Design review of a minibinder against a Bacteriovoracales TfoX N-terminal domain-containing protein

The surface this binder covers is a hydrophobic patch between two helices, rimmed with lysines, together with the nonpolar face of a helix near the C terminus. It belongs to a TfoX N-terminal domain-containing protein from Bacteriovoracales. The binder is a 65-residue minibinder with three helices. All structures and binding outcomes here are predictions, with no measured affinities behind them.

Target sequence: MSELYEFVKKRTANFSDTSYRKLYGLNSIYLGNLPFIVISSNEQIVVKVDDFETRKVILKVPHVIEWVLDDKLMENWLLLPDTFNKKKNKLSPVLEMAYKSFLHPKKEKKVKKKKSKTRGKTIKQEVVVSDEKSPSILRRFITFVSR

Starting binder: SNEEEEEKEEIIREVAEAVREGLKEGVSGEEVWEIFSELAKSIKDEDFYLRIMEAVFLEIQKADD

Backbone model:
């Protein structure tokens, strides 16, 4: 029984269509028919991030690297340092970012600078936020969005 | 435009500062991520949205644990 595998299962339990199988002989988590997470033989979390922009962001985290298995670079698989194995508050944003990009893949092309006539910044919306535990963050962001 | 980009950069800095303050006050990284994910849904410029969420993400990862 792998404690890390069970820990990661708990962090992904609310994701849609999860299943549990072996991949490359390793404990893994699938989303539908596609592999999403593997637990490496060295007890590290490996996550698949097909979206290029998302992968670039996660790679900025110290010690996150591309996964190498049996001397082969595993495309789009990111190996997380073992510091993530017990830190749900740092791990969950990584997994949710990867999951969101999995559901809604975006283009990997460079961003164009200009579309057409720019309609002034219309970031105005009344945001109903139910989280009362973070008033300072909420106040700052609501001020920004209300402009 | 250069003015628009300067405004976006200032907003991104303010978001990063707000995240740092919330984490110092004891808000967990999971909660910070959820709060900003909800609030940022109102942003229609997808590139700006991604830059905001990147800033939130990176501040969470920098936080001392």
């Amino acid at each position: 029984m792998s404690e890390l595998y069970e820990f990661v299962k708990k962090r992904t339990a609310n994701f849609s269509d999860t299943s549990y199988r072996k991949l490359y002989g390793l404990n893994s988590i699938y989303l539908g028919n596609l592999p999403f997470i593997v637990i490496s033989s060295n007890e590290q979390i490996v996550v698949k991030v097909d979206d290029f922009e998302t992968r670039k962001v996660i790679l900025k985290v110290p010690h996150v690297i591309e996964w190498v298995l049996d001397d082969k670079l595993m495309e789009n698989w990111l190996l997380l340092p073992d510091t993530f194995n017990k830190k749900k508050n740092k791990l969950s944003p990584v997994l949710e970012m990867a999951y969101k990009s999995f559901l809604h893949p975006k283009k990997e092309k460079k961003v164009k600078k200009k579309k057409s006539k720019t309609r002034g910044k219309t970031i105005k919306q009344e945001v109903v936020v139910s989280d009362e535990k973070s008033p300072s963050i909420l106040r700052r962001f609501i001020t920004f969005v209300s402009r | 435009s250069n003015e628009e980009e300067e405004e976006k950069e200032e907003i991104i800095r303010e978001v990063a500062e707000a995240v740092r303050e919330g984490l110092k006050e004891g808000v967990s990284g999971e909660e910070v991520w959820e709060i900003f994910s909800e609030l940022a849904k109102s942003i229609k410029d997808e590139d700006f949205y991604l830059r905001i969420m990147e800033a939130v993400f990176l501040e969470i990862q920098k936080a001392d644990d």

At the start, the binder's third helix lies across target V57, V61 and P93, while its first and second helices meet the target around F141. Each mutant is made from, and compared with, the best design so far, called the incumbent. Residues belong to the binder unless assigned to the target.

The mutant combining E14L, E21R and E34R is predicted to bind more tightly than the starting design and becomes the incumbent. None of these positions, two in the first helix and one in the second, holds a lasting contact before or after, so contacts do not explain the gain. The binder settles differently and carries less negative charge, but no single edit can take the credit.

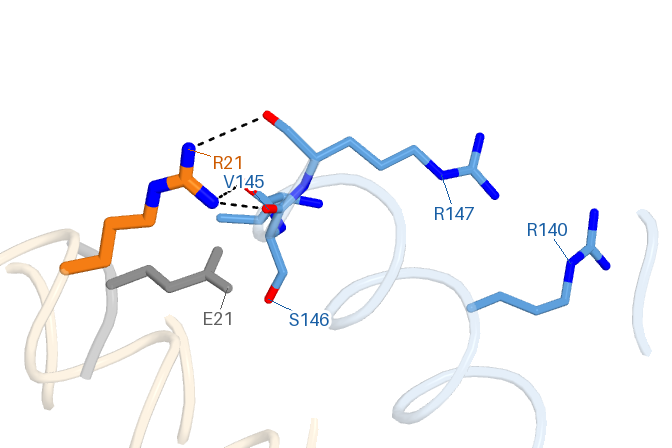
E21R beside target R140, V145, S146 and R147, with the old side chain in gray, the new one in orange and target residues in blue. In every panel, a dashed line is a polar contact in that particular model; some don't hold up in repeat predictions, and the text doesn't count them.

With L58D, Q61E and A63E, predicted binding is much weaker. In the incumbent, L58 rests against target K60, Q61 lies among target V61, F84 and K90, and both Q61 and A63 hydrogen-bond to that K90. The mutant cannot be placed reliably on the target. Three new acids around the end of the third helix may cost too much to desolvate, despite the lysines nearby.

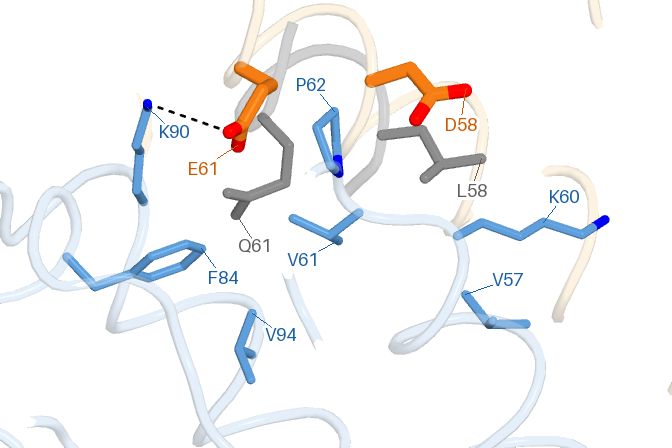
Q61E and L58D with target K60, V61, F84 and K90.

E46V, early in the third helix, is predicted to bind much more weakly. The glutamate only grazes target K106 and K113; the valine finds no regular partner, and the binder moves. Lost attraction to the lysines could contribute, but such faint contacts hardly explain so large a drop.

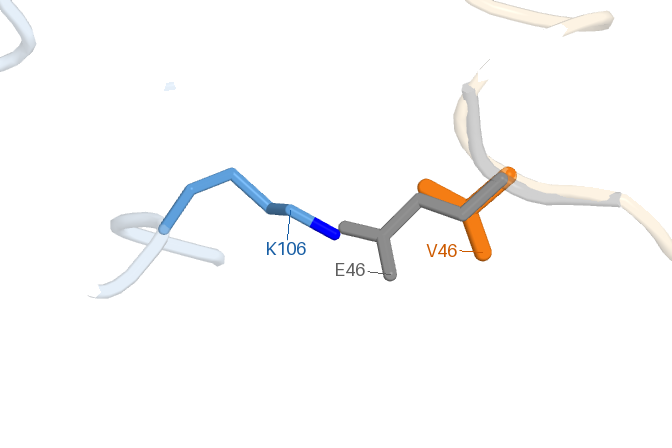
E46V near target K106, with the old binder overlaid on the new pose.

S28G is predicted to bind much more tightly and is carried forward. Serine and glycine alike only brush target N89 from the loop before the second helix. The difference appears elsewhere as the binder resettles: the backbones of G29 and E30 gain hydrogen bonds to target N89, and that of I60 gains one to target K90. Glycine probably allows a turn that presents the neighboring backbone better.

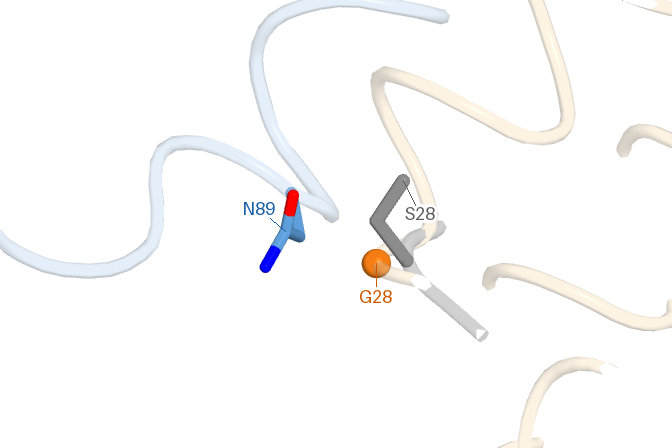
S28G next to target N89.

The E30G mutant binds much more weakly in the prediction. Near the start of the second helix, E30 forms a salt bridge with target R11, hydrogen-bonds to target S92 and lies against target N89 and S92. Glycine keeps only the backbone bond to target N89, and G29 loses its own. The glutamate appears to pin this end of the helix in place.

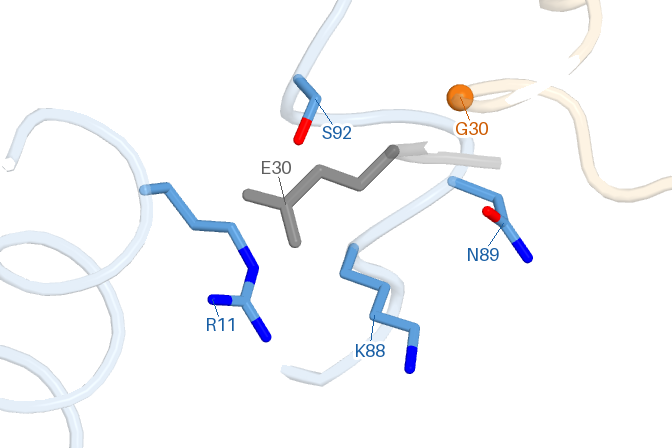
E30G with target R11, K88, N89 and S92.

V27I leaves predicted binding about the same, and the incumbent stays. Neither side chain keeps a contact with the target from this loop position in this comparison, so the extra methylene seems to have little to act on.

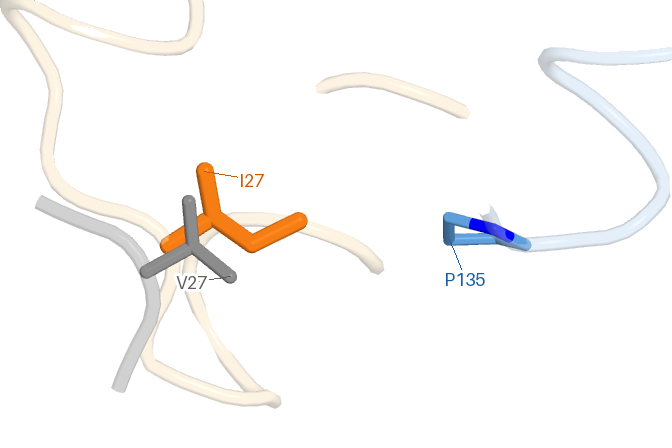
V27I near target P135.

For F57A, the prediction is much weaker binding. F57 reaches from the third helix into the hydrophobic patch, meeting target V57, I58, V61, P93, V94 and M97. With alanine, no dependable bound arrangement emerges. A methyl group is presumably too small to fill the space between the two target helices.

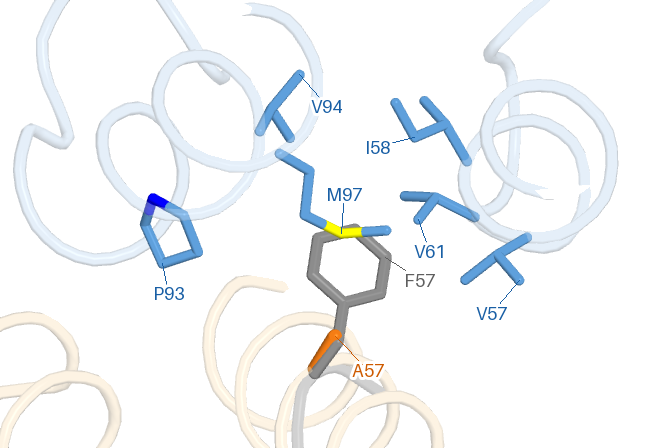
F57A overlaid on the earlier pose, among target V57, I58, V61, P93, V94 and M97.

G29Y, at the head of the second helix, is expected to bind much more weakly. The tyrosine leans on target K90, but positions 29 and 30 both lose their backbone bonds to target N89. Farther away, W33 leaves target M97 and E54 loses its salt bridge to target K60. The ring likely crowds a spot where the backbone needs to approach closely.

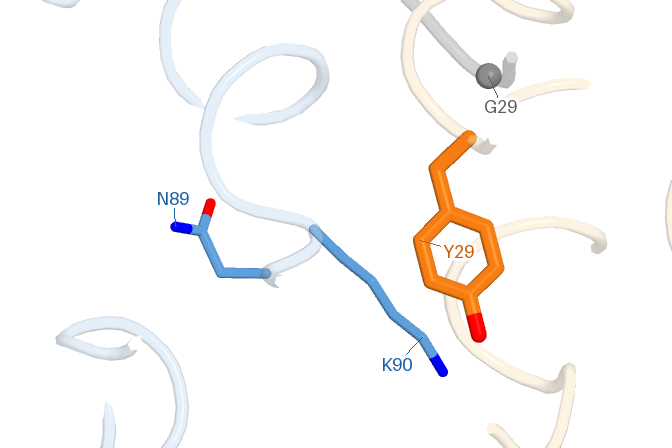
G29Y with target N89 and K90.

The edit E54G weakens predicted binding. This third-helix glutamate lies against target V57 and pairs with target K60, whereas glycine only skims target V57 and M97. The displaced binder gains contacts through L50 and L58 but loses others, including the salt bridge from D65 to target K87. Both the missing side chain and glycine's poor helix propensity may matter.

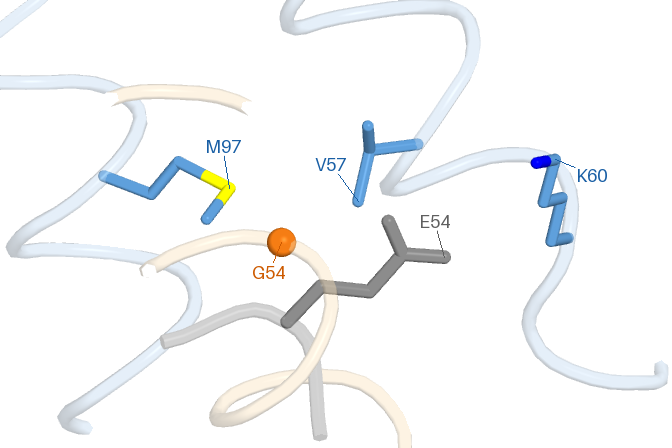
E54G beside target V57, K60 and M97.

Together, L39A, S42R and Q61L give a mutant predicted to bind much more weakly. In the second helix, position 39 trades target I142 for target F141, and R42 turns a faint contact with target S146 into a hydrogen bond. L61 adds contact with target F84 but lacks glutamine's side-chain bond to the backbone of target K90, and I60 loses its bond to that residue too. These mixed changes single out no culprit.

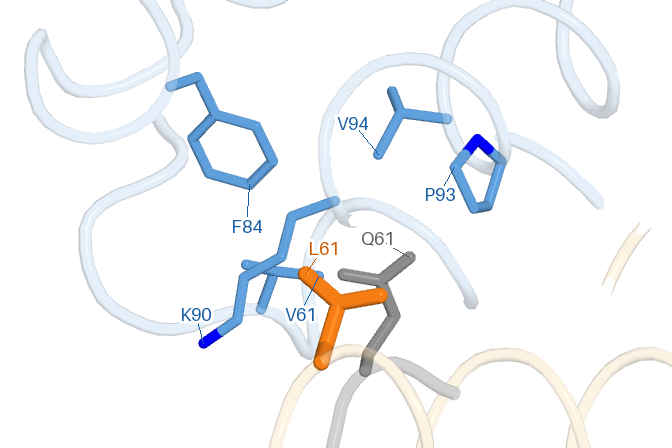
Q61L among target V61, F84, K90, P93 and V94.

A mutant carrying I11D, A40G and S42D is predicted to bind about as tightly as the incumbent and is not kept. Position 11 moves from target F141 to target L138, position 40 stays out of contact, and position 42 swaps a marginal contact with target S146 for one with target I137. V15, V19 and R21 pick up contacts nearby while F36 loses one, suggesting that this side of the interface has several comparable arrangements.

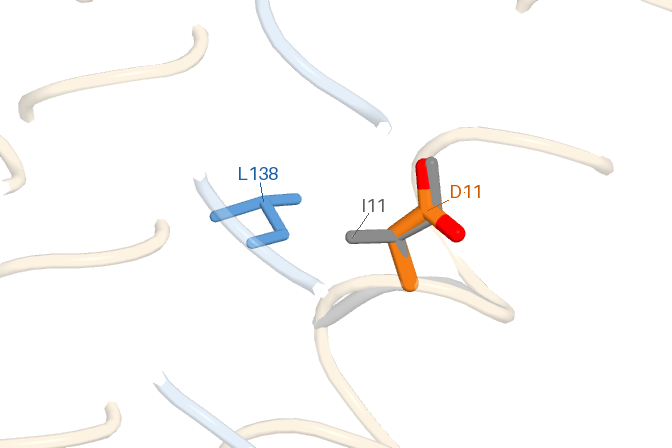
I11D near target L138, with the old binder overlaid on the new pose.

E7P, L14K and I60G together lead to weaker predicted binding. In the first helix, position 7 stays clear of the target and K14 gains contact with target F141. In the third, G60 gives up isoleucine's contact with target P93, and positions 60 and 63 lose their backbone bonds to target K90. Those losses are a plausible cause, though proline could also disturb the first helix.

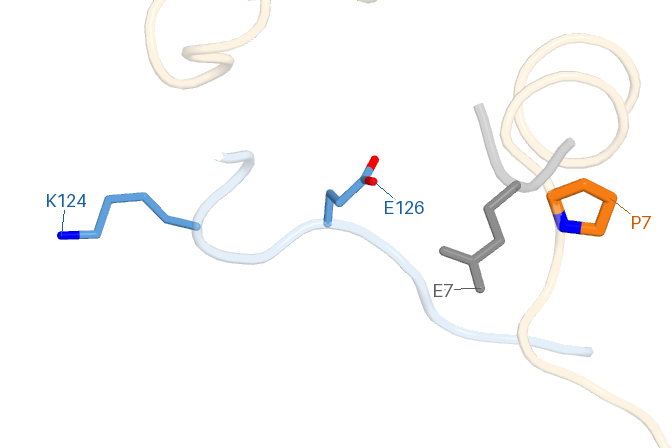
E7P with target K124 and E126.

L50F is predicted to bind more tightly and becomes the incumbent. Leucine has no consistent partner at this third-helix position, while phenylalanine lies against target E53, T54 and V57. The larger ring seems to extend the covered surface along that target helix, outweighing a lost contact between F36 and target L138.

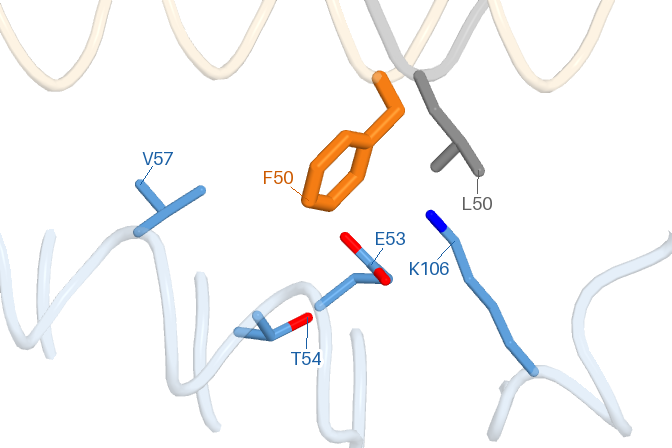
L50F with target E53, T54, V57 and K106.

With I60Q, the design is predicted to bind much more weakly. Glutamine still meets target P93, but its backbone no longer bonds to target K90, and G29 lets go of target N89. A branched nonpolar side chain probably seats against the proline ring better than a flexible amide does.

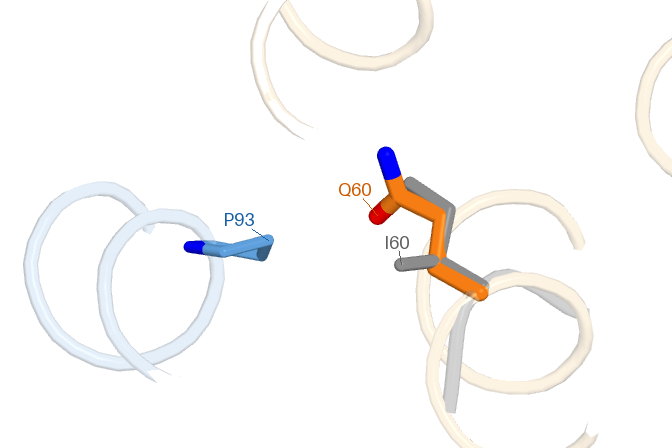
I60Q at target P93, with the old binder overlaid on the new pose.

Predicted binding is essentially unchanged by I11V, I35V and F57L, which are not carried forward. The valines lose the contacts of I11 with target S134 and of I35 with target F141 and F144. L57 retains only target P93 and V94 from phenylalanine's patch. Unlike alanine, leucine apparently supplies enough hydrophobic bulk, at least in this combination.

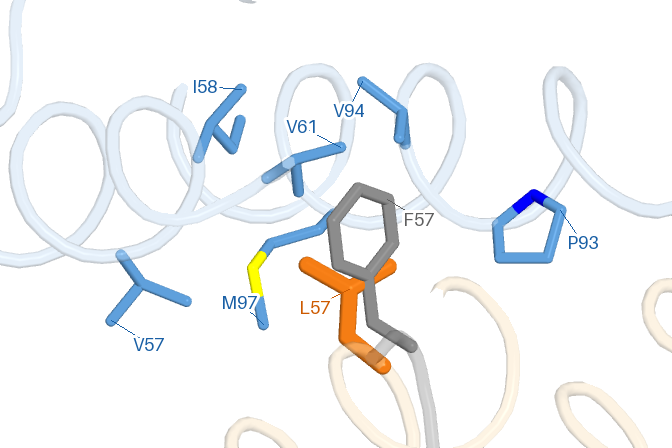
F57L among target V57, I58, V61, P93, V94 and M97.

Q61M comes out about level with the incumbent in predicted binding, so glutamine stays. Methionine keeps the backbone bond to target K90 and adds contacts with target F84, P93 and V94. It gives up the side-chain hydrogen bond, while I60 loses its bond to target K90 and Y49 its packing against target K100. Broader nonpolar contact may offset these losses.

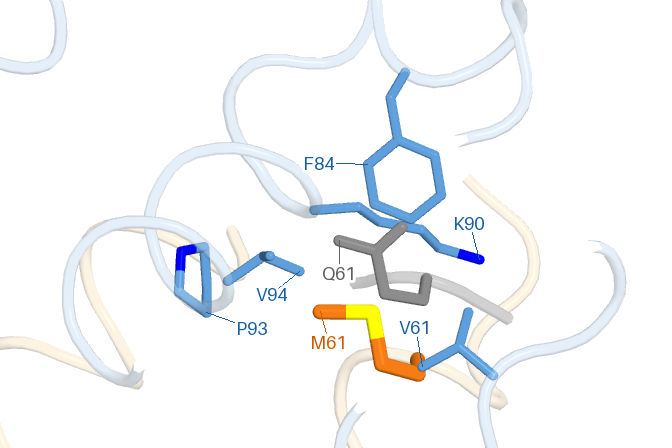
Q61M with target V61, F84, K90, P93 and V94.

L39E makes little difference to predicted binding and is not adopted. Leucine here lies against target R140 and F141. Glutamate leaves the phenylalanine, which V15 now touches, and forms a salt bridge with the arginine. This looks like an even exchange of packing for charge pairing.

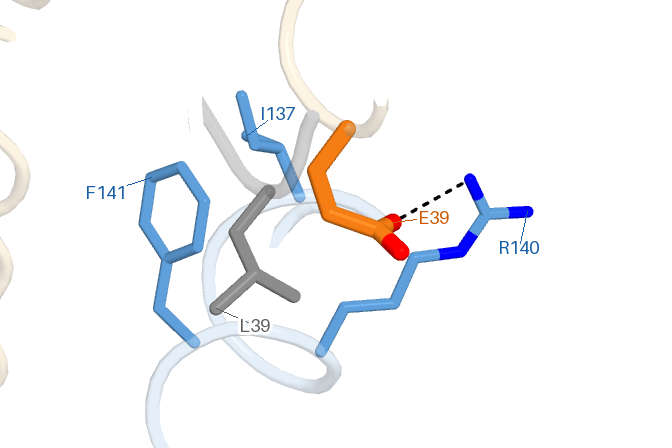
L39E beside target I137, R140 and F141.

The mutant with L39F, I60A and Q61R is predicted to bind much more weakly. In the incumbent, these positions meet target R140 and F141, target P93 and K90, and target V61 and K90, respectively. The mutant has no trustworthy placement, so its contacts cannot be read. Shrinking residue 60 while putting a positive charge beside target K90 could be responsible, but the edits are not tested separately.

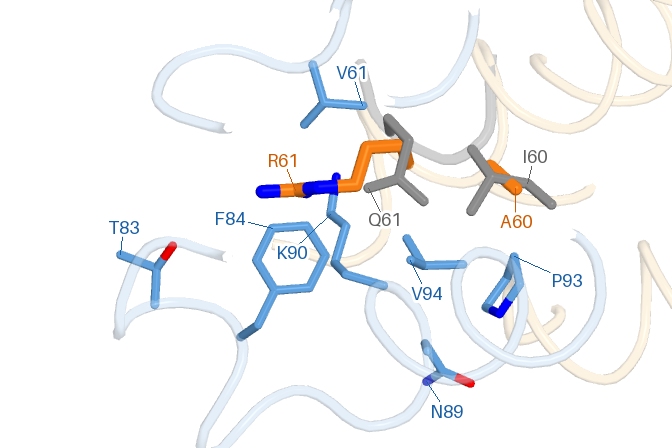
Q61R and I60A overlaid on the earlier pose, near target V61, F84, K90 and P93.

Combining G28S, R34E and S42E makes the design bind more weakly in the prediction. Position 34 remains out of contact, and E42 settles against target I137, which serine only grazed. Position 28 still brushes target N89, but the backbone bonds from G29 and E30 to that residue disappear. This mirrors S28G and suggests that the loop is the cause, although the added negative charge may contribute.

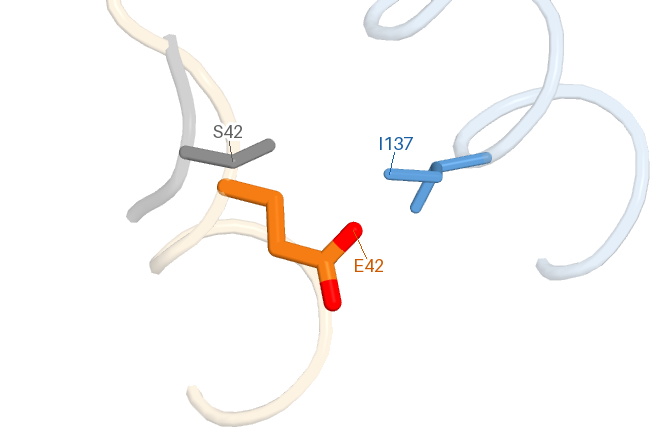
S42E next to target I137.

The best design overall carries E14L, E21R, S28G, E34R and L50F. It is predicted to bind much more tightly than the starting binder, and its interface is modelled with confidence.

Final binder: SNEEEEEKEEIIRLVAEAVRRGLKEGVGGEEVWRIFSELAKSIKDEDFYFRIMEAVFLEIQKADD

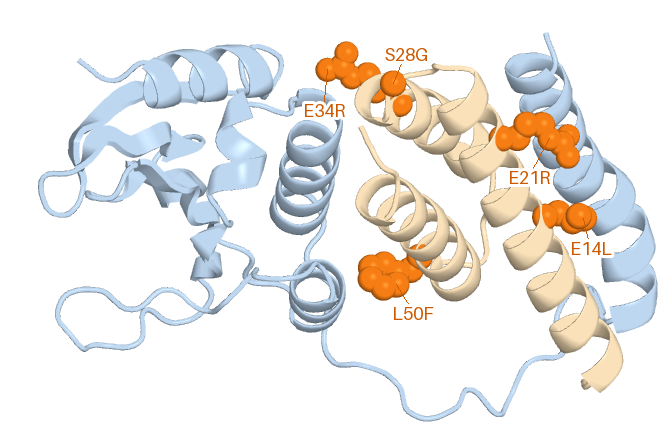
The whole final complex, with the target in pale blue, the binder in pale orange and side chains that differ from the start as orange spheres.

The predictions favor a third helix that fills the target's hydrophobic patch: a bulky nonpolar residue at 57, phenylalanine at 50 against target E53, T54 and V57, and isoleucine at 60 against target P93. Position 61 accepts glutamine or methionine. Around the patch, they favor glutamates at 30 and 54, paired with target R11 and K60, and glycines at 28 and 29, which appear to let the backbone reach target N89. E46 is worth keeping, though the reason is unclear. W33 and Y49 also sit in the interface but are untested, while positions 11, 35 and 39, facing the target's C-terminal helix, appear more forgiving. The predictions argue against bulk at 29, stripping the side chain from 30, 54 or 57, and glutamine at 60. On the less direct evidence of combined edits, they also disfavor small residues at 60 and new charges at 58, 61 and 63.